Engineer: How does a small helical binder grip a site where greasy tryptophan rings sit among positively charged arginines? The target is an acetyltransferase (GNAT) family protein from Paracoccus, possibly one domain of it, and the minibinder has 73 residues.

Target sequence: MTRQAVQIVSPIPAAHLPAAARLWWAHFGRARRPPPPMRPDHGIAALDAEGRVAGVLGLRDGSGGLLTDEAAAGWPWLYRAAPETADLVIDGVAVNRLRSGAGRALVQRASAEARRRGRPGLRAEVRLRNEAALAFWRSLGFVEVTRGRYGWPWSGRVVVMRLALT

Starting binder: DELIEKLRRFLSEEELAFYISLFRNNPPEGRKFLRSLEKRLRAVIEAGEDDEETRREKEFLRLMIALARKELQ

Computed backbone of the complex, before any changes:
Amino acid sequence: MTRQAVQIVSPIPAAHLPAAARLWWAHFGRARRPPPPMRPDHGIAALDAEGRVAGVLGLRDGSGGLLTDEAAAGWPWLYRAAPETADLVIDGVAVNRLRSGAGRALVQRASAEARRRGRPGLRAEVRLRNEAALAFWRSLGFVEVTRGRYGWPWSGRVVVMRLALT
Amino acid sequence: DELIEKLRRFLSEEELAFYISLFRNNPPEGRKFLRSLEKRLRAVIEAGEDDEETRREKEFLRLMIALARKELQ
């Protein structure tokens, strides 16, 4: 049994930002440079029993996403935006150990955060070829609302999934 | 041509026309873009990931670099 107790924190406390940034960047930032600074209120962290960062979830809204400088991520004009939304957008979920329950706990906290912010729902944007991620989001009640060639040209087709909160 | 056909797996016709026009009609910006493509490809190779997303990114980058070099001639 690999399940571990986790504590979910948001905003991400200053003491945990470096570890959360490293974890997120290891999954989503492929540059060998250090991660850009992260905004504490645009992220949610999962802490294991020893207080170490075991997971991180990024949030995006009209003020931007988890990173303080998204333009530093490359060619923004090459990135194809998904349709506009009032939902709170989940901008990456990274966990140290699959099947630890950390991913589910992070998304459950994102639901609470979206409600607190008055958002009508949560959005996830998932590559069509990523069957495991699609199954994960479906298991949490997310449903497909559209699909298209969003994101990077090499991403292929992307499924836009939504969890209604109202 | 074969390069164009391969690029259609990643780009719409409108996008492809845009990049061809960029390289042909605005060479200074085209060269800046080419340099950034080359820098990114080196970074992706150095990271050493071997998943499908990384392979697709490398393929796209190589094709775009080839297009840039062809059209900037």

Analyst: Rings generally want nonpolar cover, while arginines want acids or hydrogen-bond acceptors. The target presents Trp75, Trp77 and Leu78 in a loop, Pro153 and Trp154 in a helix, and arginines mostly in loops. Every structure and binding outcome here is computed, not measured.

Engineer: Could F10Y+L11W+E57D give the binder a tighter hold on the target?

Analyst: No, a far looser hold is predicted, with no reliable placement. In the starting design, binder Phe10 and Leu11 rest on target Pro153, while binder Phe10 and Glu57 meet target Trp154. Larger side chains may crowd this patch, though shortening the acid could also matter.

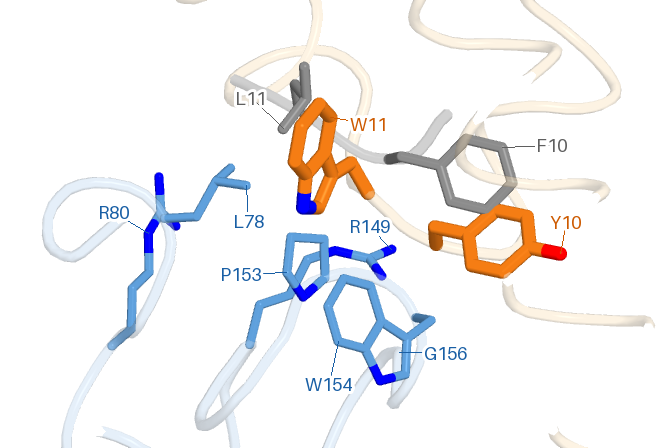
F10Y and L11W near target Pro153 and Trp154, with old side chains gray, new ones orange and target residues blue. Dashes in these pictures mark polar contacts in a single prediction; the text goes by what most predictions agree on, which may be fewer bonds.

Engineer: Should I expect L37F+E46D+E57A to leave binding intact, or change it?

Analyst: Expect a change for the worse. Binder Phe37 meets target Leu78, where leucine met Trp75. Binder Asp46 loses glutamate's salt bridge to target Arg32, perhaps through shorter reach, while Ala57 still touches target Trp154. Binder Ser36 also loses its hydrogen bond to target Trp75.

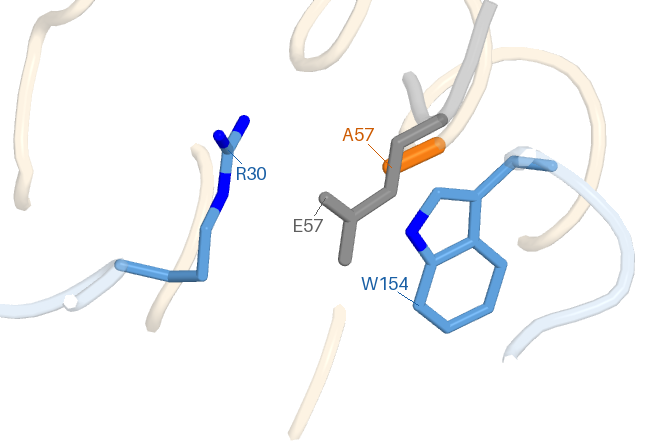
E57A with target Arg30 and Trp154.

Engineer: Where does F33V+L37A+E57Y stand relative to the running best?

Analyst: Behind it, in the prediction. Binder Val33 and Ala37 still touch target Trp75, and Tyr57 meets target Trp154, but binder residues 33 and 19 both lose target Trp77. Smaller side chains probably cover the loop less well, despite new contacts from binder Glu15 and Phe18.

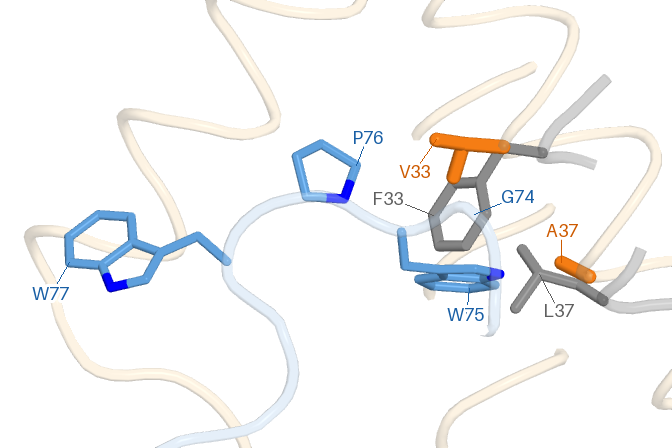
F33V and L37A beside target Trp75 and Trp77.

Engineer: Give a verdict on E52P+E53R+F60A: tighter, looser, or the same?

Analyst: Predicted far looser, without a dependable pose. The mutations remove binder Glu52 and Glu53, which pair with target Arg129 and Arg127, and the Phe60 ring, which spans target Leu78, Pro153 and Trp154. Charge repulsion, lost packing and proline's strain on a helix are all plausible causes.

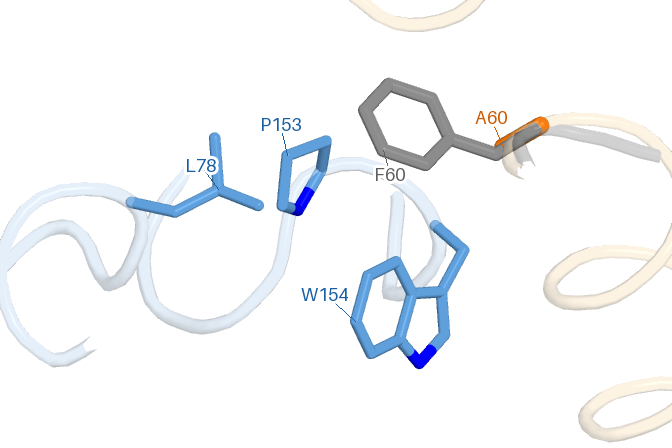
F60A overlaid on the earlier design's pose, with target Leu78, Pro153 and Trp154.

Engineer: Could L11I+S36Q+E46D tighten the hold?

Analyst: No, the modelled hold is looser. Binder Ile11 keeps target Pro153, but Gln36 touches target Trp75 without serine's hydrogen bond. Binder Asp46 trades the salt bridge with target Arg32 for a backbone hydrogen bond, and binder Tyr19 loses target Leu78. These losses may add up.

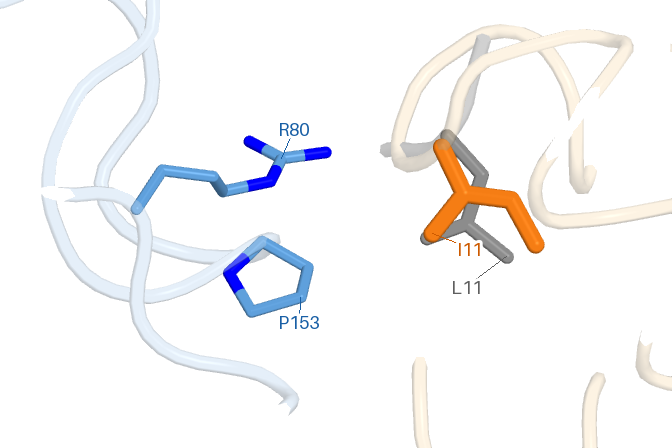
L11I with target Arg80 and Pro153.

Engineer: Should I expect F33M+E57I+F60L to change binding?

Analyst: Yes, expect it to be much worse, and the binder's position becomes uncertain. Binder Phe33 normally lies against target Trp75 and Trp77, while Glu57 and Phe60 meet target Trp154. The replacements are all hydrophobic, which suggests that greasiness alone cannot substitute for shape.

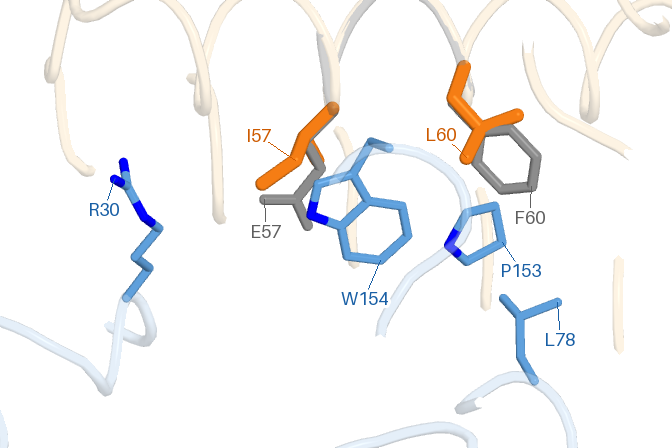
F60L and E57I overlaid on the earlier design's pose, with target Leu78, Pro153 and Trp154.

Engineer: How does R40S+E46D+R56Y compare with the running best?

Analyst: It is predicted to be about level and is not kept. Binder Ser40 retains target Trp75, while Asp46 loses target Arg32. Binder Tyr56 stays against target Arg129 without arginine's like charge, but gives up a hydrogen bond to target Trp154's backbone. Binder Arg8 and Leu11 gain backbone hydrogen bonds to target Arg149, so gains and losses may cancel.

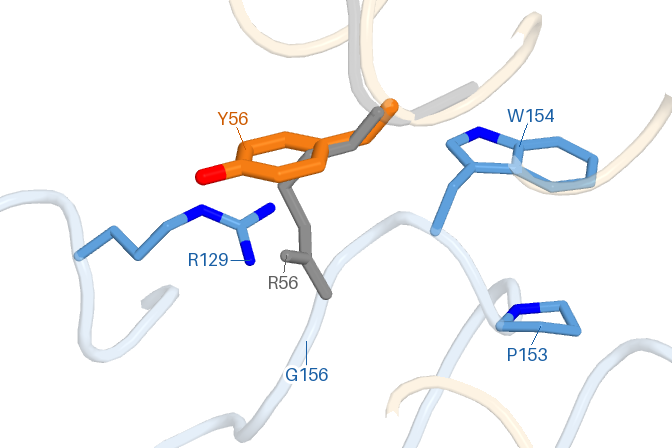
R56Y near target Arg129 and Trp154.

Engineer: Is S21D+K32E+A43E tighter, looser, or the same?

Analyst: About the same by computation, so the starting design stays. None of these binder positions holds a steady target contact before or after. Added negative charge seems to do little without a partner.

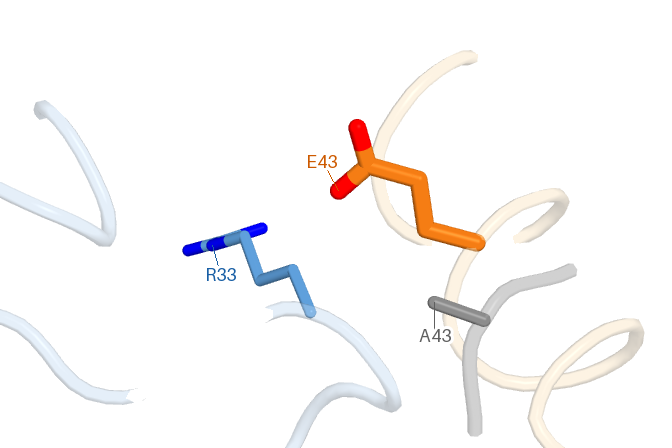
A43E with target Arg33.

Engineer: Could F10H+L37I+E52D strengthen the grip?

Analyst: No, a weaker grip is predicted. Binder Ile37 keeps target Trp75, and Asp52 keeps the salt bridge to target Arg129. Binder His10 retains target Pro153 but loses Trp154 and the backbone hydrogen bond to Arg80. The smaller, more polar ring may suit this patch less well.

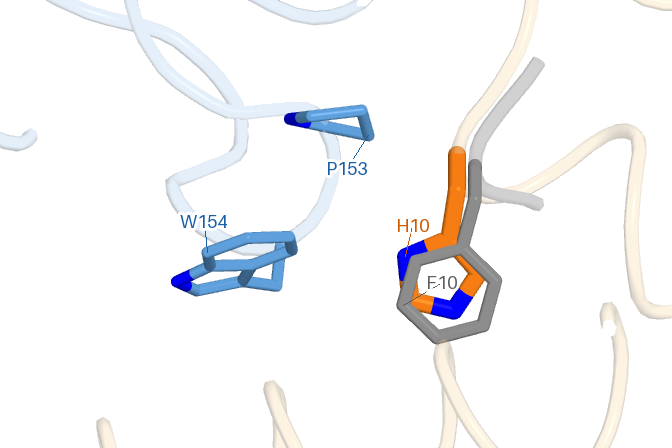
F10H beside target Pro153 and Trp154.

Engineer: Would F33Y+T54W+L61V leave binding intact?

Analyst: No, it is predicted to be far worse, with no trustworthy arrangement. Binder Phe33 and Leu61 originally contact target Trp75, and Thr54 hydrogen-bonds to target Arg30. An added hydroxyl, a shortened side chain or a bulky ring could each upset that fit.

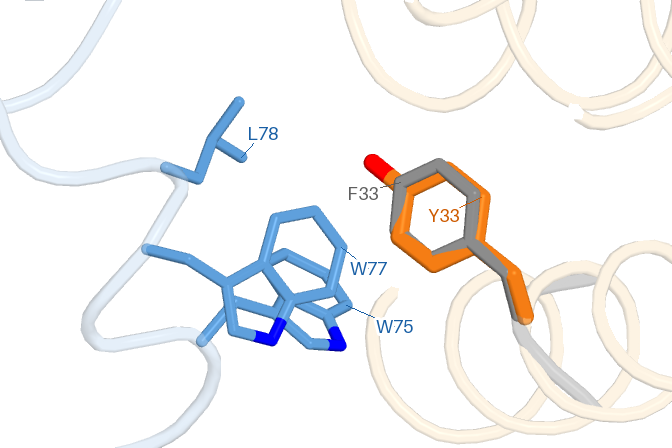
F33Y overlaid on the earlier design's pose, with target Trp75, Trp77 and Leu78.

Engineer: Where does E15Q+S36R+R56M stand?

Analyst: Computed binding falls behind the running best. Binder Gln15 exchanges a salt bridge with target Arg80 for hydrogen bonds to the backbone of target Trp77 and Leu78. Binder Arg36 leaves target Trp75 for Gly74, and Met56 loses target Arg129 and only grazes Trp154. The new contacts apparently fail to repay the old.

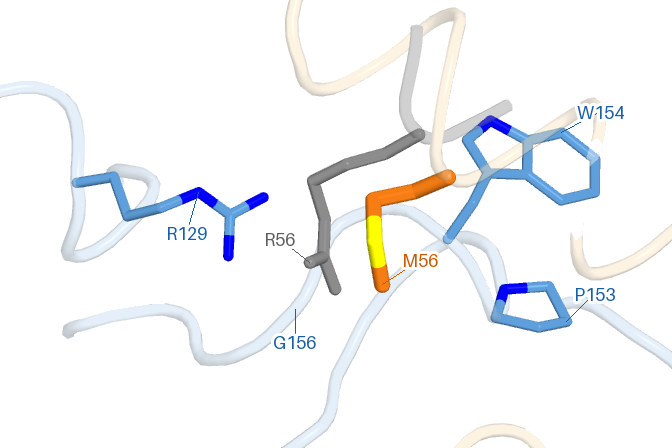
R56M near target Arg129 and Trp154.

Engineer: What is the verdict on K39E+R40Q+A43D?

Analyst: Tighter in the prediction, and it becomes the running best. Binder positions 39 and 43 previously made no steady contact. Now Glu39 and Asp43 form salt bridges with target Arg33, and Asp43 also rests against target Arg32. Binder Gln40 keeps target Trp75 and adds a hydrogen bond to Arg30. Glutamate at 43 found no partner earlier, so the benefit may depend on aspartate's geometry or on removing the neighbouring positive charges.

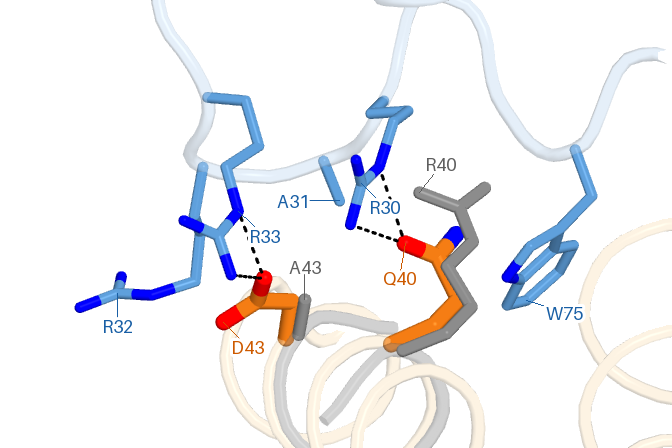
R40Q and A43D with target Arg30, Arg32, Arg33 and Trp75.

Engineer: Could Q40D+D43W+F60I give a tighter hold than that?

Analyst: No, the predicted hold is far looser and the pose unresolved. Binder Trp43 cannot replace aspartate's salt bridge to target Arg33, and Ile60 lacks the ring that covered target Leu78, Pro153 and Trp154. What Asp40 does in place of glutamine's bond to target Arg30 is unknown.

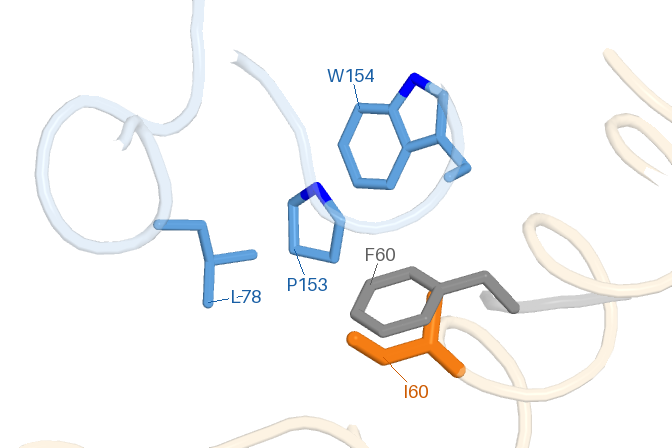
F60I with target Leu78, Pro153 and Trp154.

Engineer: Should I expect L11Y+L37F+F60Y to alter binding?

Analyst: Expect a large change for the worse. Binder Tyr11 keeps target Pro153, but Phe37 leaves target Trp75 and only brushes Leu78. Binder Tyr60 holds target Pro153 and Trp154 yet loses Leu78, and binder Tyr19 loses target Trp77 and Leu78. Extra bulk may pry the binder off that loop.

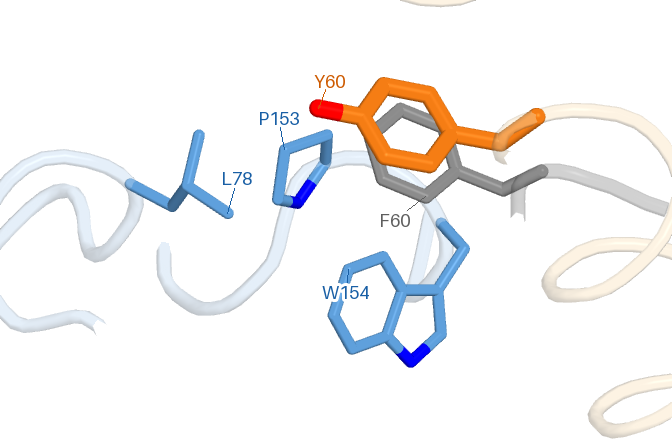
F60Y with target Leu78, Pro153 and Trp154.

Engineer: Where does F33V+D43S+E57D fall against the running best?

Analyst: Far behind, as modelled, with no convincing placement. Binder Ser43 lacks the charge that paired with target Arg33. Binder Val33 and Asp57 shorten side chains that met target Trp75 and Trp77, and Trp154, respectively. Both of these mutations appeared in earlier losses, though never alone.

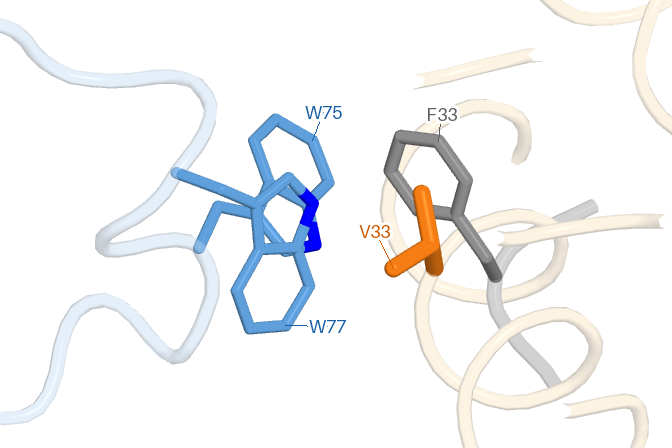
F33V beside target Trp75 and Trp77.

Engineer: And S12D+F18R+E57Q: tighter, looser, or the same?

Analyst: Predicted tighter, making it the new running best. Binder Arg18 lies against target Trp77, where phenylalanine had no steady contact, possibly a cation–π interaction. Binder Gln57 keeps target Trp154 without glutamate's charge, while Asp12, like serine, only skims target Arg149. Binder Leu22 and Tyr19 gain packing and a backbone hydrogen bond, respectively, with target Trp77. Binder Phe33 shifts from target Trp77 to Leu78, and Ser36 loses its bond to target Trp75. No single mutation can be credited.

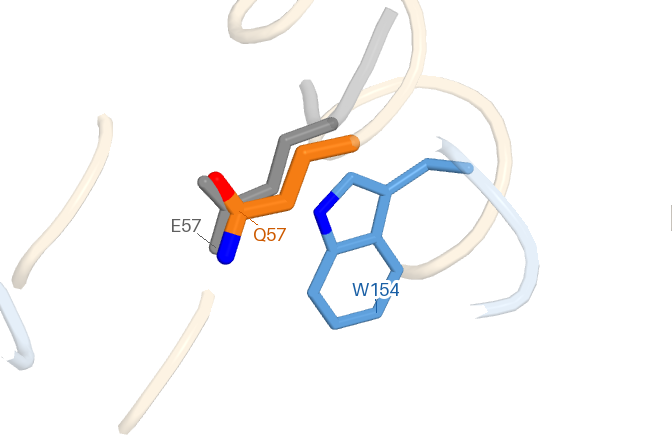
E57Q beside target Trp154.

Engineer: Could F10Q+D12E+F60H make the hold firmer?

Analyst: No, it is computed to be far looser. Binder Glu12 gains a salt bridge to target Arg149, but Gln10 loses phenylalanine's packing against target Pro153 and Trp154, and His60 loses target Leu78. A new ion pair seems poor compensation for that nonpolar cover.

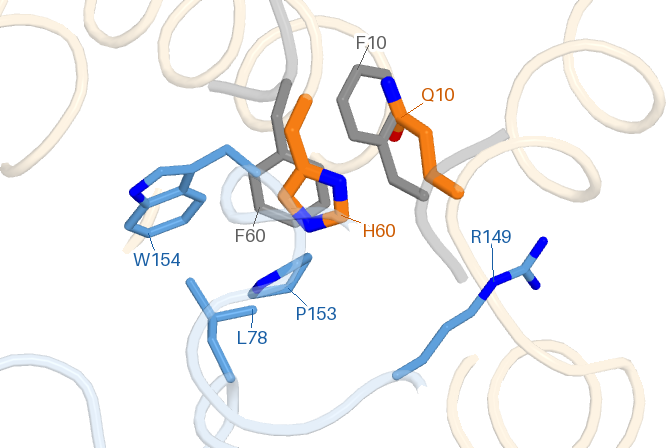
F60H and F10Q with target Leu78, Arg149, Pro153 and Trp154.

Engineer: Would E15Q+R24S+S36R preserve binding?

Analyst: No, predicted binding worsens. Binder Gln15 gives up the salt bridge to target Arg80, although binder Asp12 forms one instead. Binder Arg36 meets target Gly74, where serine grazed Arg30, and position 24 stays out of contact. E15Q and S36R again accompany a loss, but the contacts don't clearly explain it.

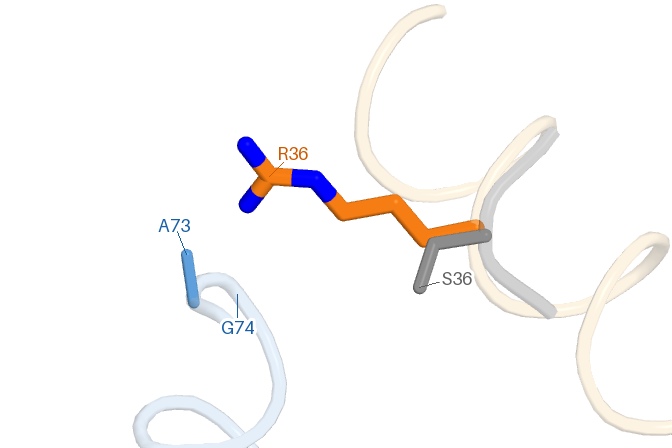
S36R near target Ala73 and Gly74.

Engineer: How does R9M+L37P+Q40D stand against the running best?

Analyst: Far behind in predicted binding. Binder Met9 keeps the backbone hydrogen bond to target Arg149, Pro37 meets target Trp75, and Asp40 gains salt bridges to target Arg30 and Arg33. Yet binder Tyr19 loses its bond to target Trp77, Phe33 loses target Leu78, and Glu53 loses target Ser155. Proline may distort the binder's third helix.

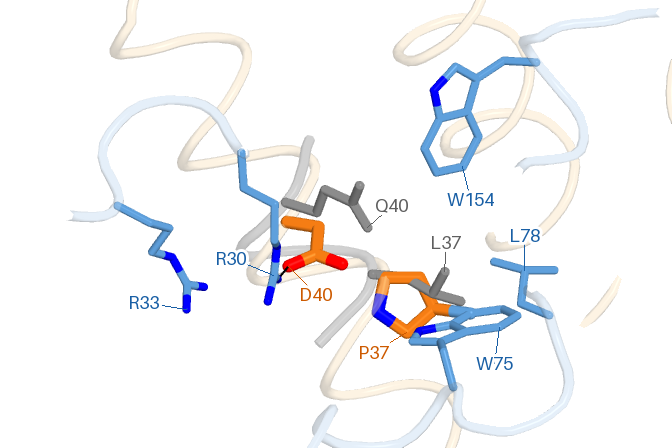
Q40D and L37P with target Arg30, Arg33, Trp75 and Leu78.

Engineer: Which design is best overall?

Analyst: The one carrying K39E+R40Q+A43D and S12D+F18R+E57Q. It is predicted to bind better than the start, with a confidently modelled interface.

Final binder: DELIEKLRRFLDEEELARYISLFRNNPPEGRKFLRSLEEQLRDVIEAGEDDEETRRQKEFLRLMIALARKELQ

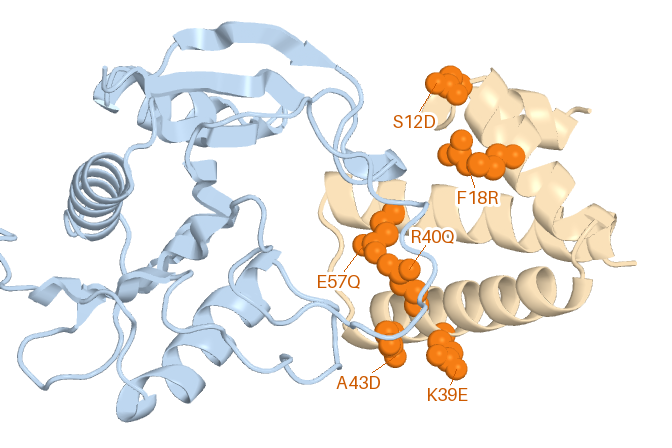
The whole final complex, target pale blue and binder pale orange, with side chains that differ from the start as orange spheres.

Engineer: So what does this target want from a binder?

Analyst: The predictions favor a nonpolar centre with well-placed acids around it, though the mutations came in groups, so individual roles are inferred. Binder Phe10, Leu11 and Phe60 cover target Pro153, with both rings reaching Trp154 and neutral Gln57 alongside. Binder Phe33 and Phe60 meet target Leu78, while Arg18, Tyr19 and Leu22 gather around target Trp77.

At the edges, binder Glu15 pairs with target Arg80, Asp43 with target Arg30 and Arg33, Glu46 with target Arg32, and Glu53 with target Arg127. Binder Gln40 offers a neutral polar side chain beside target Arg30.

The predictions discourage replacing Phe60, since every design that does so fares far worse, and also disturbing Phe10, Leu11, Phe33 or Leu37. They argue against prolines within helices and against gaining salt bridges at the expense of packing.